# A minibinder on the helical face of a bacterial SCP2 domain

The binder covered a mostly helical surface of a bacterial SCP2 domain-containing protein, where methionines, valines and a proline formed a nonpolar patch flanked by charged side chains. All structures and binding effects were computed rather than measured.

Target sequence: MAILFGSQEWVDALKKVLETSQPYKEAAKKWEGDLYIIVEPDASYKNRHVLYLDLWHGECREARVITDENEKSPKYRIFGPFTNMKQILDKKVDPVQSMMTGRIKVKGDMAQIMKMPRAAVELVNCMTGFETVFPD

Starting binder, 68 residues: NPADAQFNRTIVRGVSYIIGVLDREGAISKGEADRLFRMLEAANLEQKKEMLYELFKQFEPVKRRLAQ

A model of the two together, with the target as the first chain:
Amino acid sequence: MAILFGSQEWVDALKKVLETSQPYKEAAKKWEGDLYIIVEPDASYKNRHVLYLDLWHGECREARVITDENEKSPKYRIFGPFTNMKQILDKKVDPVQSMMTGRIKVKGDMAQIMKMPRAAVELVNCMTGFETVFPD
Amino acid sequence: NPADAQFNRTIVRGVSYIIGVLDREGAISKGEADRLFRMLEAANLEQKKEMLYELFKQFEPVKRRLAQ
Repeated sequence: MAILFGSQEWVDALKKVLETSQPYKEAAKKWEGDLYIIVEPDASYKNRHVLYLDLWHGECREARVITDENEKSPKYRIFGPFTNMKQILDKKVDPVQSMMTGRIKVKGDMAQIMKMPRAAVELVNCMTGFETVFPD
Repeated sequence: NPADAQFNRTIVRGVSYIIGVLDREGAISKGEADRLFRMLEAANLEQKKEMLYELFKQFEPVKRRLAQ
């Protein structure tokens, strides 16, 4: 069944895939840092989402939709327009290159991300591990 | 291995982008850029990862300057 993008059900599904993904666990086994993924509206998409992932040593300890951005103080904020995020989800644009070029913005220690670039790739692979539907 | 191929493409694109920026911005010479591209072409996956990280450290101050 398709899961609505940006819903709590969507982040719950992602957490479940992360819990069983051996490639993600291996790629991210030394990663320590929670993050917001912030999807900004643009001409083609009216919704804004703040998704929280507590990523620690290849595990996802918490996955939530956030309505109050001050609720958490994540180590990383990764943000950009929906169109740019969608291109990454569709694997039309590489997530590591997107962060380097500024197509997706990063607040946090970018050098730590560049130490483990496979973790970013495998996180995106996990996001495609279930069927997504997008609102109109 | 399909997973390694995907990762290899990611790293090559990232390293190539950084070398291009460093060359274009004069942070390295054209000769050094050419040498780095030859190194990238010959590198195995682990060496490519190391190249990405080391070149990213050179890239950070240039990126900051360009954002002004």

Helices 1 and 3 of the binder lay against this surface. Each variant was built on the best design so far, the current lead, and ranked against it.

## Round 1: F7M

With F7M, the binder's engagement with the target was predicted to be impaired. Phe7, on binder helix 1, had rested against the target's Pro117 and Arg118, and the variant could not be placed reliably. A flat, rigid ring probably suited that surface better than a flexible chain.

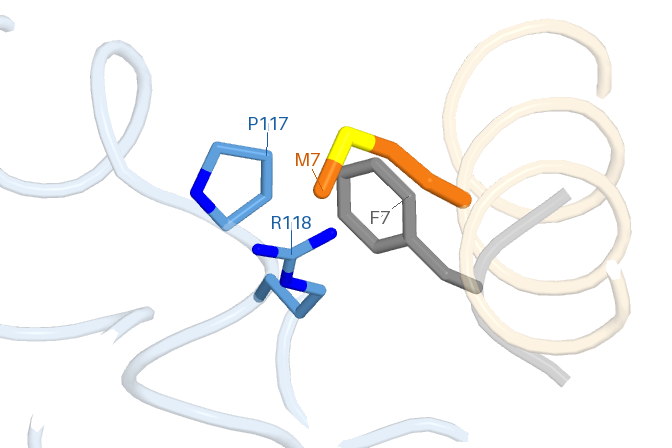
F7M beside target Pro117 and Arg118, with the old side chain gray, the new one orange and target residues blue. In every panel, a dashed line is a polar contact in that particular model; the text counts only contacts that most of the models share.

## Round 2: L52V

The L52V mutant was expected to bind less avidly than the current lead. Leu52, on binder helix 3, had bridged the target's Met100 and Pro117. No dependable arrangement emerged with valine, which may have been too short to span them.

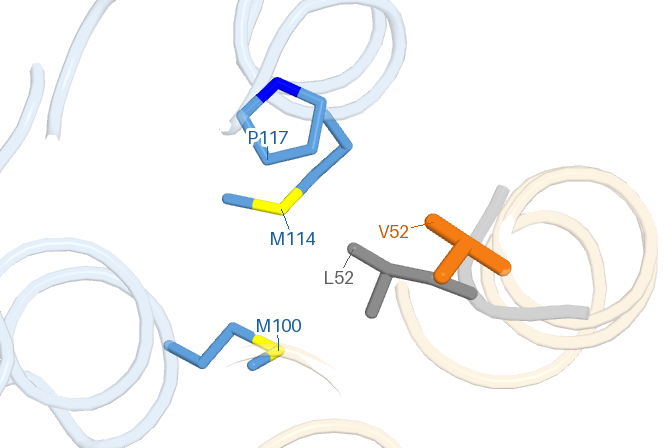
L52V laid onto the earlier pose, with target Met100, Met114 and Pro117.

## Round 3: K63M

As for K63M, predicted binding improved greatly. Lys63, on binder helix 3, had only grazed the target's Met99 and Met100, whereas methionine settled against its Met100 and Met110. Binder Phe59 also gained contact with target Met100, although binder Thr10 lost its hydrogen bond to target Asp94. An uncharged side chain presumably fitted better among the methionines, and this variant became the current lead.

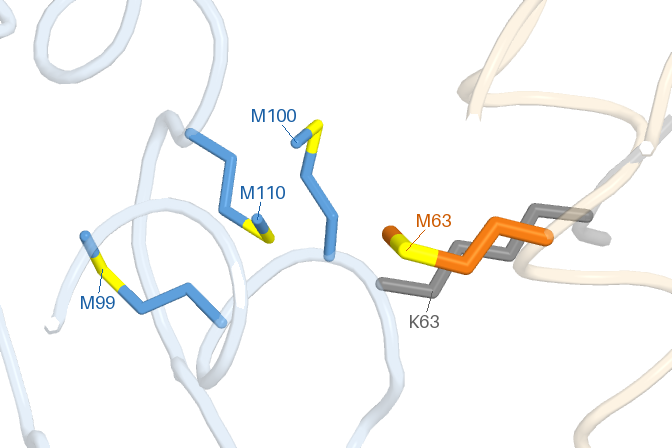
K63M with target Met99, Met100 and Met110.

## Round 4: I11L

For I11L, the computed call was better binding, and the swap was kept. Oddly, Ile11 on binder helix 1 had leaned on the target's Pro117, while leucine hardly reached it. The benefit may have come from elsewhere on the helix: the binder's Ala3 backbone and Gln6 gained hydrogen bonds to target Arg118 and Asn125, respectively, and its Thr10 met target Val121.

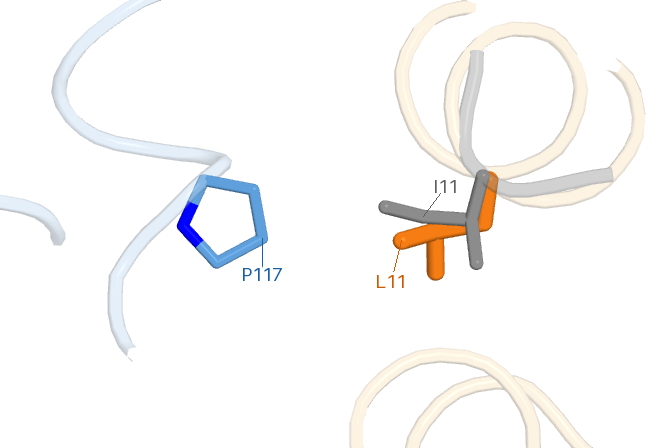
I11L with target Pro117.

## Round 5: Y53D

Once the binder took on Y53D, its modelled engagement was severely impaired. Tyr53, on binder helix 3, had lain across the target's Ala111 and Lys115, and the variant found no convincing fit. Aspartate might have paired with that lysine, but the site apparently depended more on the ring's broad surface.

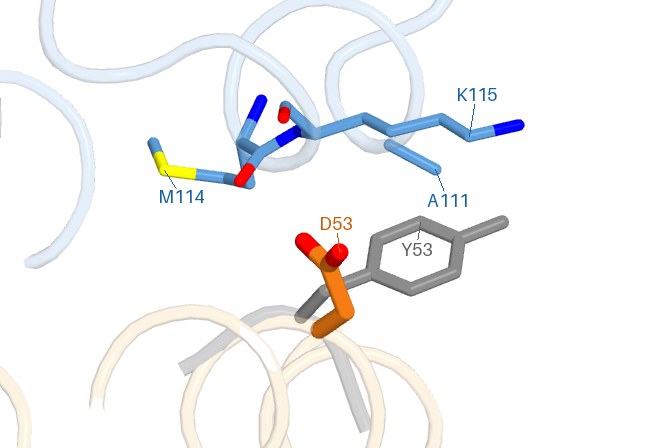
Y53D laid onto the earlier pose, with target Ala111, Met114 and Lys115.

## Round 6: D4H, L52V and F56N

The mutant carrying D4H, L52V and F56N was expected to bind far less avidly. The swaps removed binder Asp4, which had formed a salt bridge with target Arg118, shortened binder Leu52, and put a polar amide where binder Phe56 had covered target Met110, Ala111 and Met114. The resulting complex was uncertain. L52V had already hurt alone, but the larger loss could not be assigned to one swap.

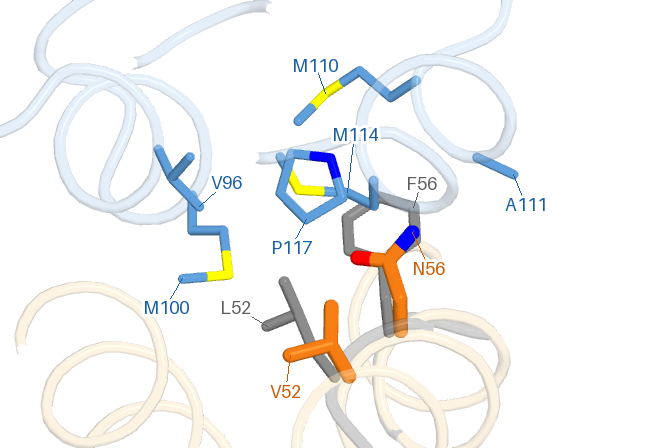
F56N and L52V laid onto the earlier pose, with target Val96, Met100, Met110, Ala111, Met114 and Pro117.

## Round 7: T10H

With T10H, predicted binding suffered badly. Thr10, on binder helix 1, had nestled among the target's Asp94, Val96 and Val121. Histidine hydrogen-bonded to the aspartate but gave up Val96, while binder Lys49 and Leu52 lost touch with target Pro117 and Met100, respectively. The bulkier ring likely disturbed more packing than its hydrogen bond repaid.

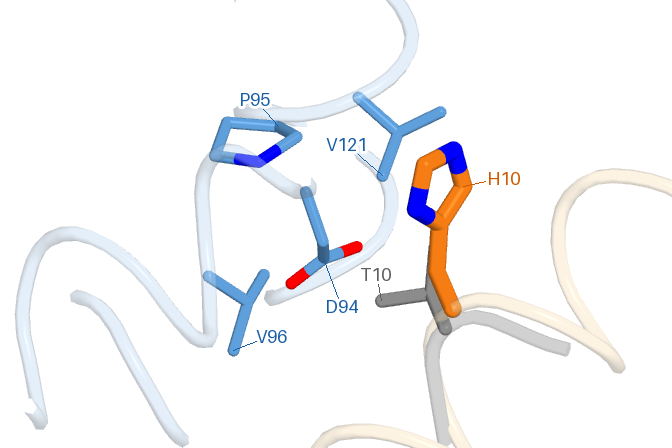
T10H with target Asp94, Pro95, Val96 and Val121.

## Round 8: T10D

The prediction for T10D was much weaker binding. Threonine's seat against target Asp94, Val96 and Val121 gave way to no trustworthy placement. Aspartate is close to threonine in size, so the likely trouble was a negative charge beside another carboxylate and two valines.

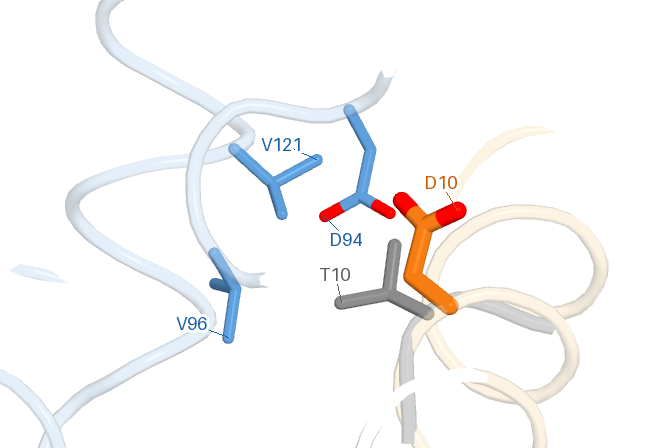
T10D laid onto the earlier pose, with target Asp94, Val96 and Val121.

## Round 9: R24K

With R24K, engagement was predicted to be essentially preserved. Neither arginine nor lysine at this helix 1 position made a lasting contact with the target, which probably explained the indifference. The current lead kept its arginine.

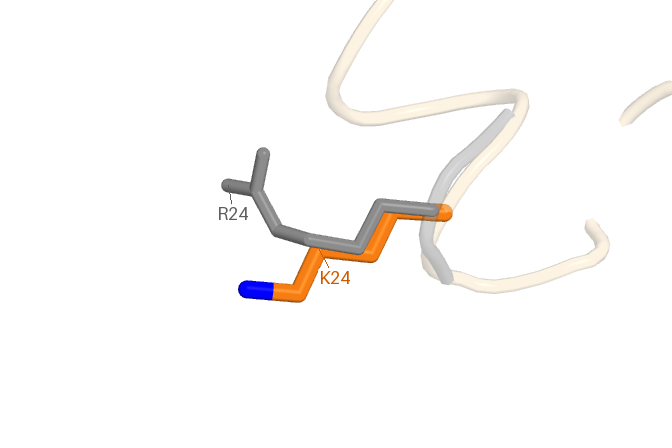
R24K, with no target residue near enough to draw.

## Round 10: Y17E, Y53F and F59Y

The mutant combining Y17E, Y53F and F59Y was expected to bind far more weakly. Binder Tyr17 had covered target Met100 and Thr101, binder Tyr53 had met target Ala111 and Lys115, and binder Phe59 had adjoined target Met100. The binder shifted, and none of the replacements held a steady contact. Glutamate would be a poor partner for methionine, but no variant tested that swap alone.

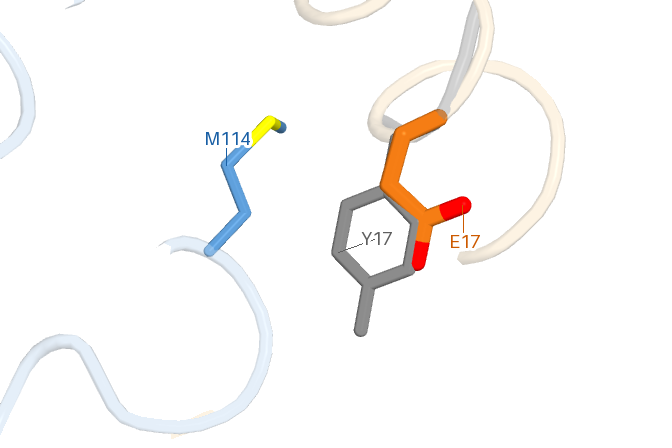
Y17E with target Met114, the old binder laid onto the new pose.

## Round 11: F56M

In the case of F56M, computed binding suffered heavily. The ring on binder helix 3 had pressed against target Met110, Ala111 and Met114, and methionine yielded no reliable complex. Being nonpolar seemed insufficient here.

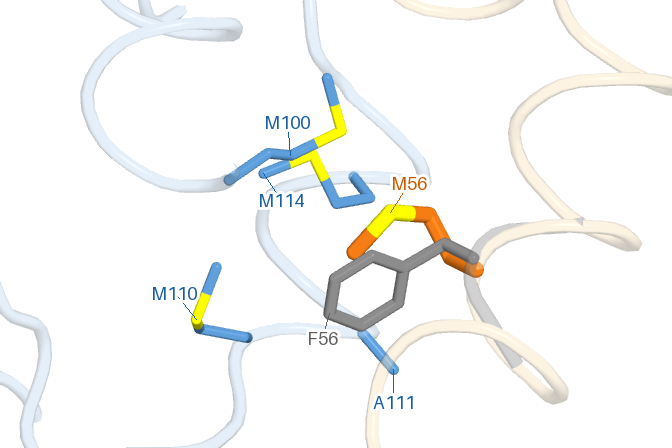
F56M laid onto the earlier pose, with target Met100, Met110, Ala111 and Met114.

## Round 12: F56I

For F56I, the computed verdict was far worse binding. Isoleucine likewise left the binder's position unresolved. Since neither a flexible nor a branched side chain could stand in, the target's Met110, Ala111 and Met114 probably needed phenylalanine's size and flat face.

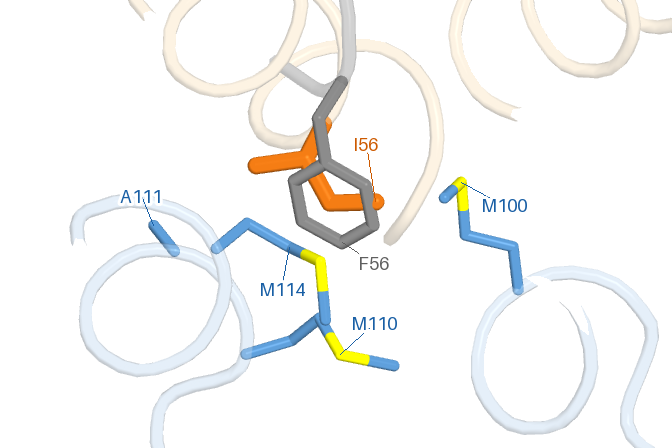
F56I with target Met100, Met110, Ala111 and Met114.

## Round 13: G14E

Taking on G14E was predicted to impair engagement severely. Gly14, on binder helix 1, had just brushed target Met100. Glutamate reached target Asp94, Val96 and Met100, but brought its charge close to the aspartate's. Binder Gln6 also lost its hydrogen bond to target Asn125, and binder Thr10 left target Val96 and Val121. Repulsion and crowding were both plausible causes.

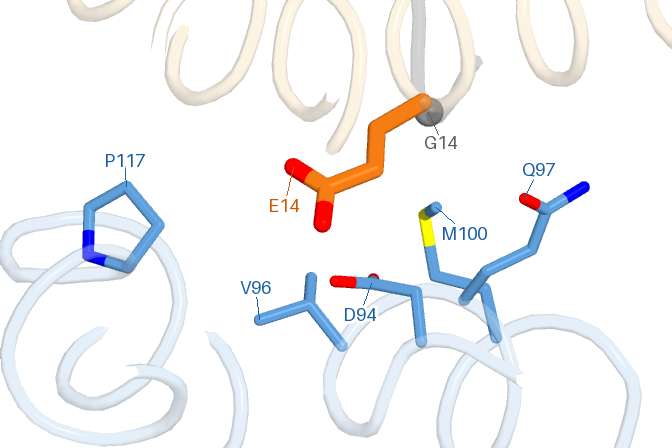
G14E with target Asp94, Val96, Gln97, Met100 and Pro117.

## Round 14: N1S, T10V and M63I

The mutant with N1S, T10V and M63I was expected to bind more avidly, and became the current lead. The binder's first residue made no lasting target contact in either form. Its Val10 kept threonine's contacts with target Asp94, Val96 and Val121, offering a similar shape without the hydroxyl, while its Ile63 lost target Met110 and only skimmed Met100.

Binder Phe59 also left target Met100, but binder Tyr53 gained target Met114, and binder Arg64 hydrogen-bonded to the backbone of target Val106 and Gly108. These gains may have outweighed the losses, though no single swap could be credited.

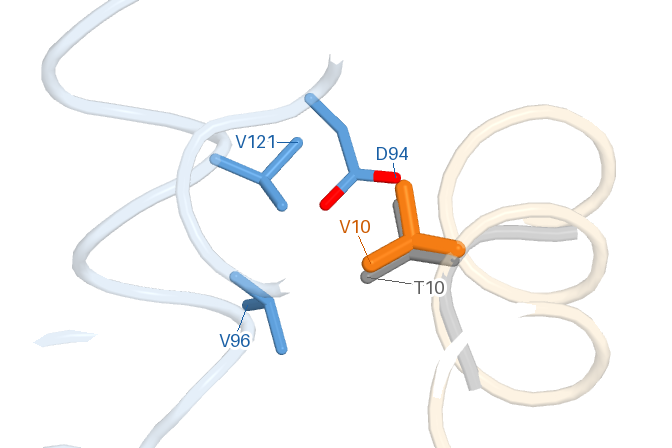
T10V with target Asp94, Val96 and Val121.

## Round 15: F7W

As for F7W, predicted binding suffered greatly. Where phenylalanine had fitted against target Pro117 and Arg118, tryptophan gave no credible arrangement. Its double ring was probably too large for the site.

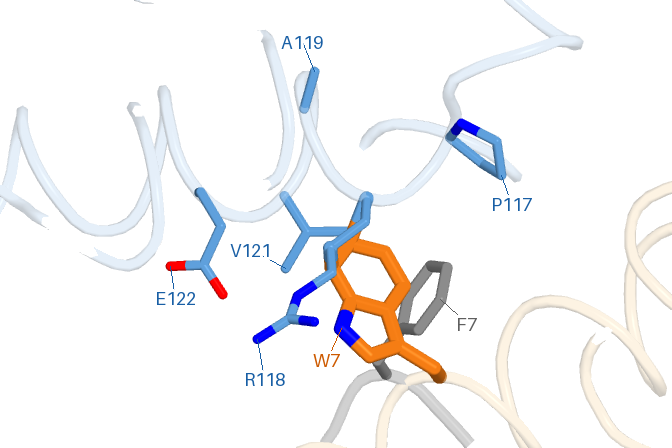
F7W with target Pro117, Arg118, Ala119, Val121 and Glu122.

## Round 16: A3S, A5E and F7L

For A3S, A5E and F7L together, the computed call was no real difference. Binder Ser3 hydrogen-bonded to target Arg118 and Glu122, where alanine had offered a backbone bond to the arginine, and binder position 5 still had no steady partner. Binder Leu7 retained the contacts with target Pro117 and Arg118.

The binder's Leu11 and Leu52 gained target Pro117 and Val96, respectively, while its Lys49 and Tyr53 lost target Pro117 and Met114. The changes seemed to cancel, and the swaps were not kept.

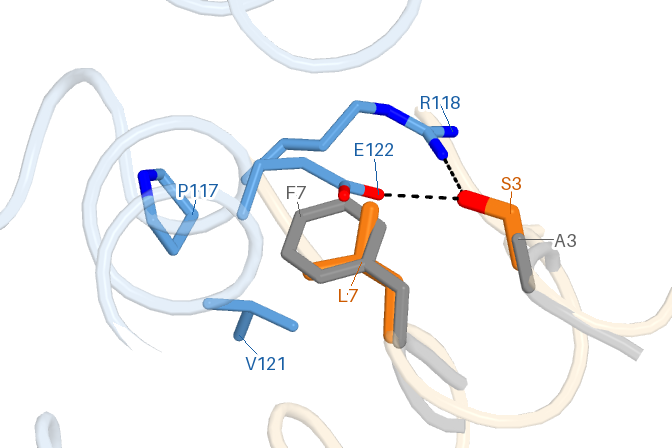
F7L and A3S with target Pro117, Arg118, Val121 and Glu122.

## What this target wants from a binder

The best design came from round 14. It differed from the start by N1S, T10V, I11L and K63I, and was predicted to bind far better, with a confidently modelled interface.

Final binder: SPADAQFNRVLVRGVSYIIGVLDREGAISKGEADRLFRMLEAANLEQKKEMLYELFKQFEPVIRRLAQ

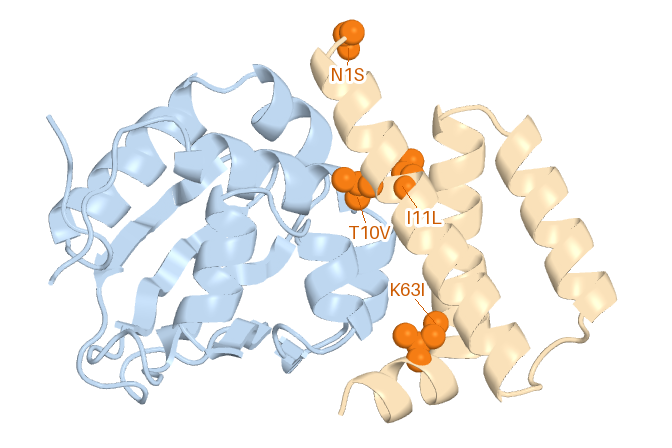
The final complex, with the target pale blue, the binder pale orange and side chains that differ from the start as orange spheres.

The predictions favored well-fitted nonpolar side chains over the target's methionine-rich patch. On binder helix 3, that meant Phe56 against target Met110, Ala111 and Met114, Tyr53 extending to target Lys115, and Leu52 spanning target Met100 and Pro117. Binder position 63 did better with methionine than lysine, and held isoleucine in the best design.

On binder helix 1, they favored phenylalanine at 7 (leucine was tolerated alongside other swaps), a compact valine or threonine at 10, and leucine at 11, with Tyr17 and Ile18 covering target Met100. Polar contacts completed the interface: binder Asp4 with target Arg118, binder Gln6 with target Asn125, and binder Arg64 with the target backbone.

The predictions disfavored acidic residues at binder positions 10 and 14, near target Asp94, as well as histidine at 10 and methionine or tryptophan at 7. They also argued against shortening the binder's Leu52 or giving up its rings at 53 and 56.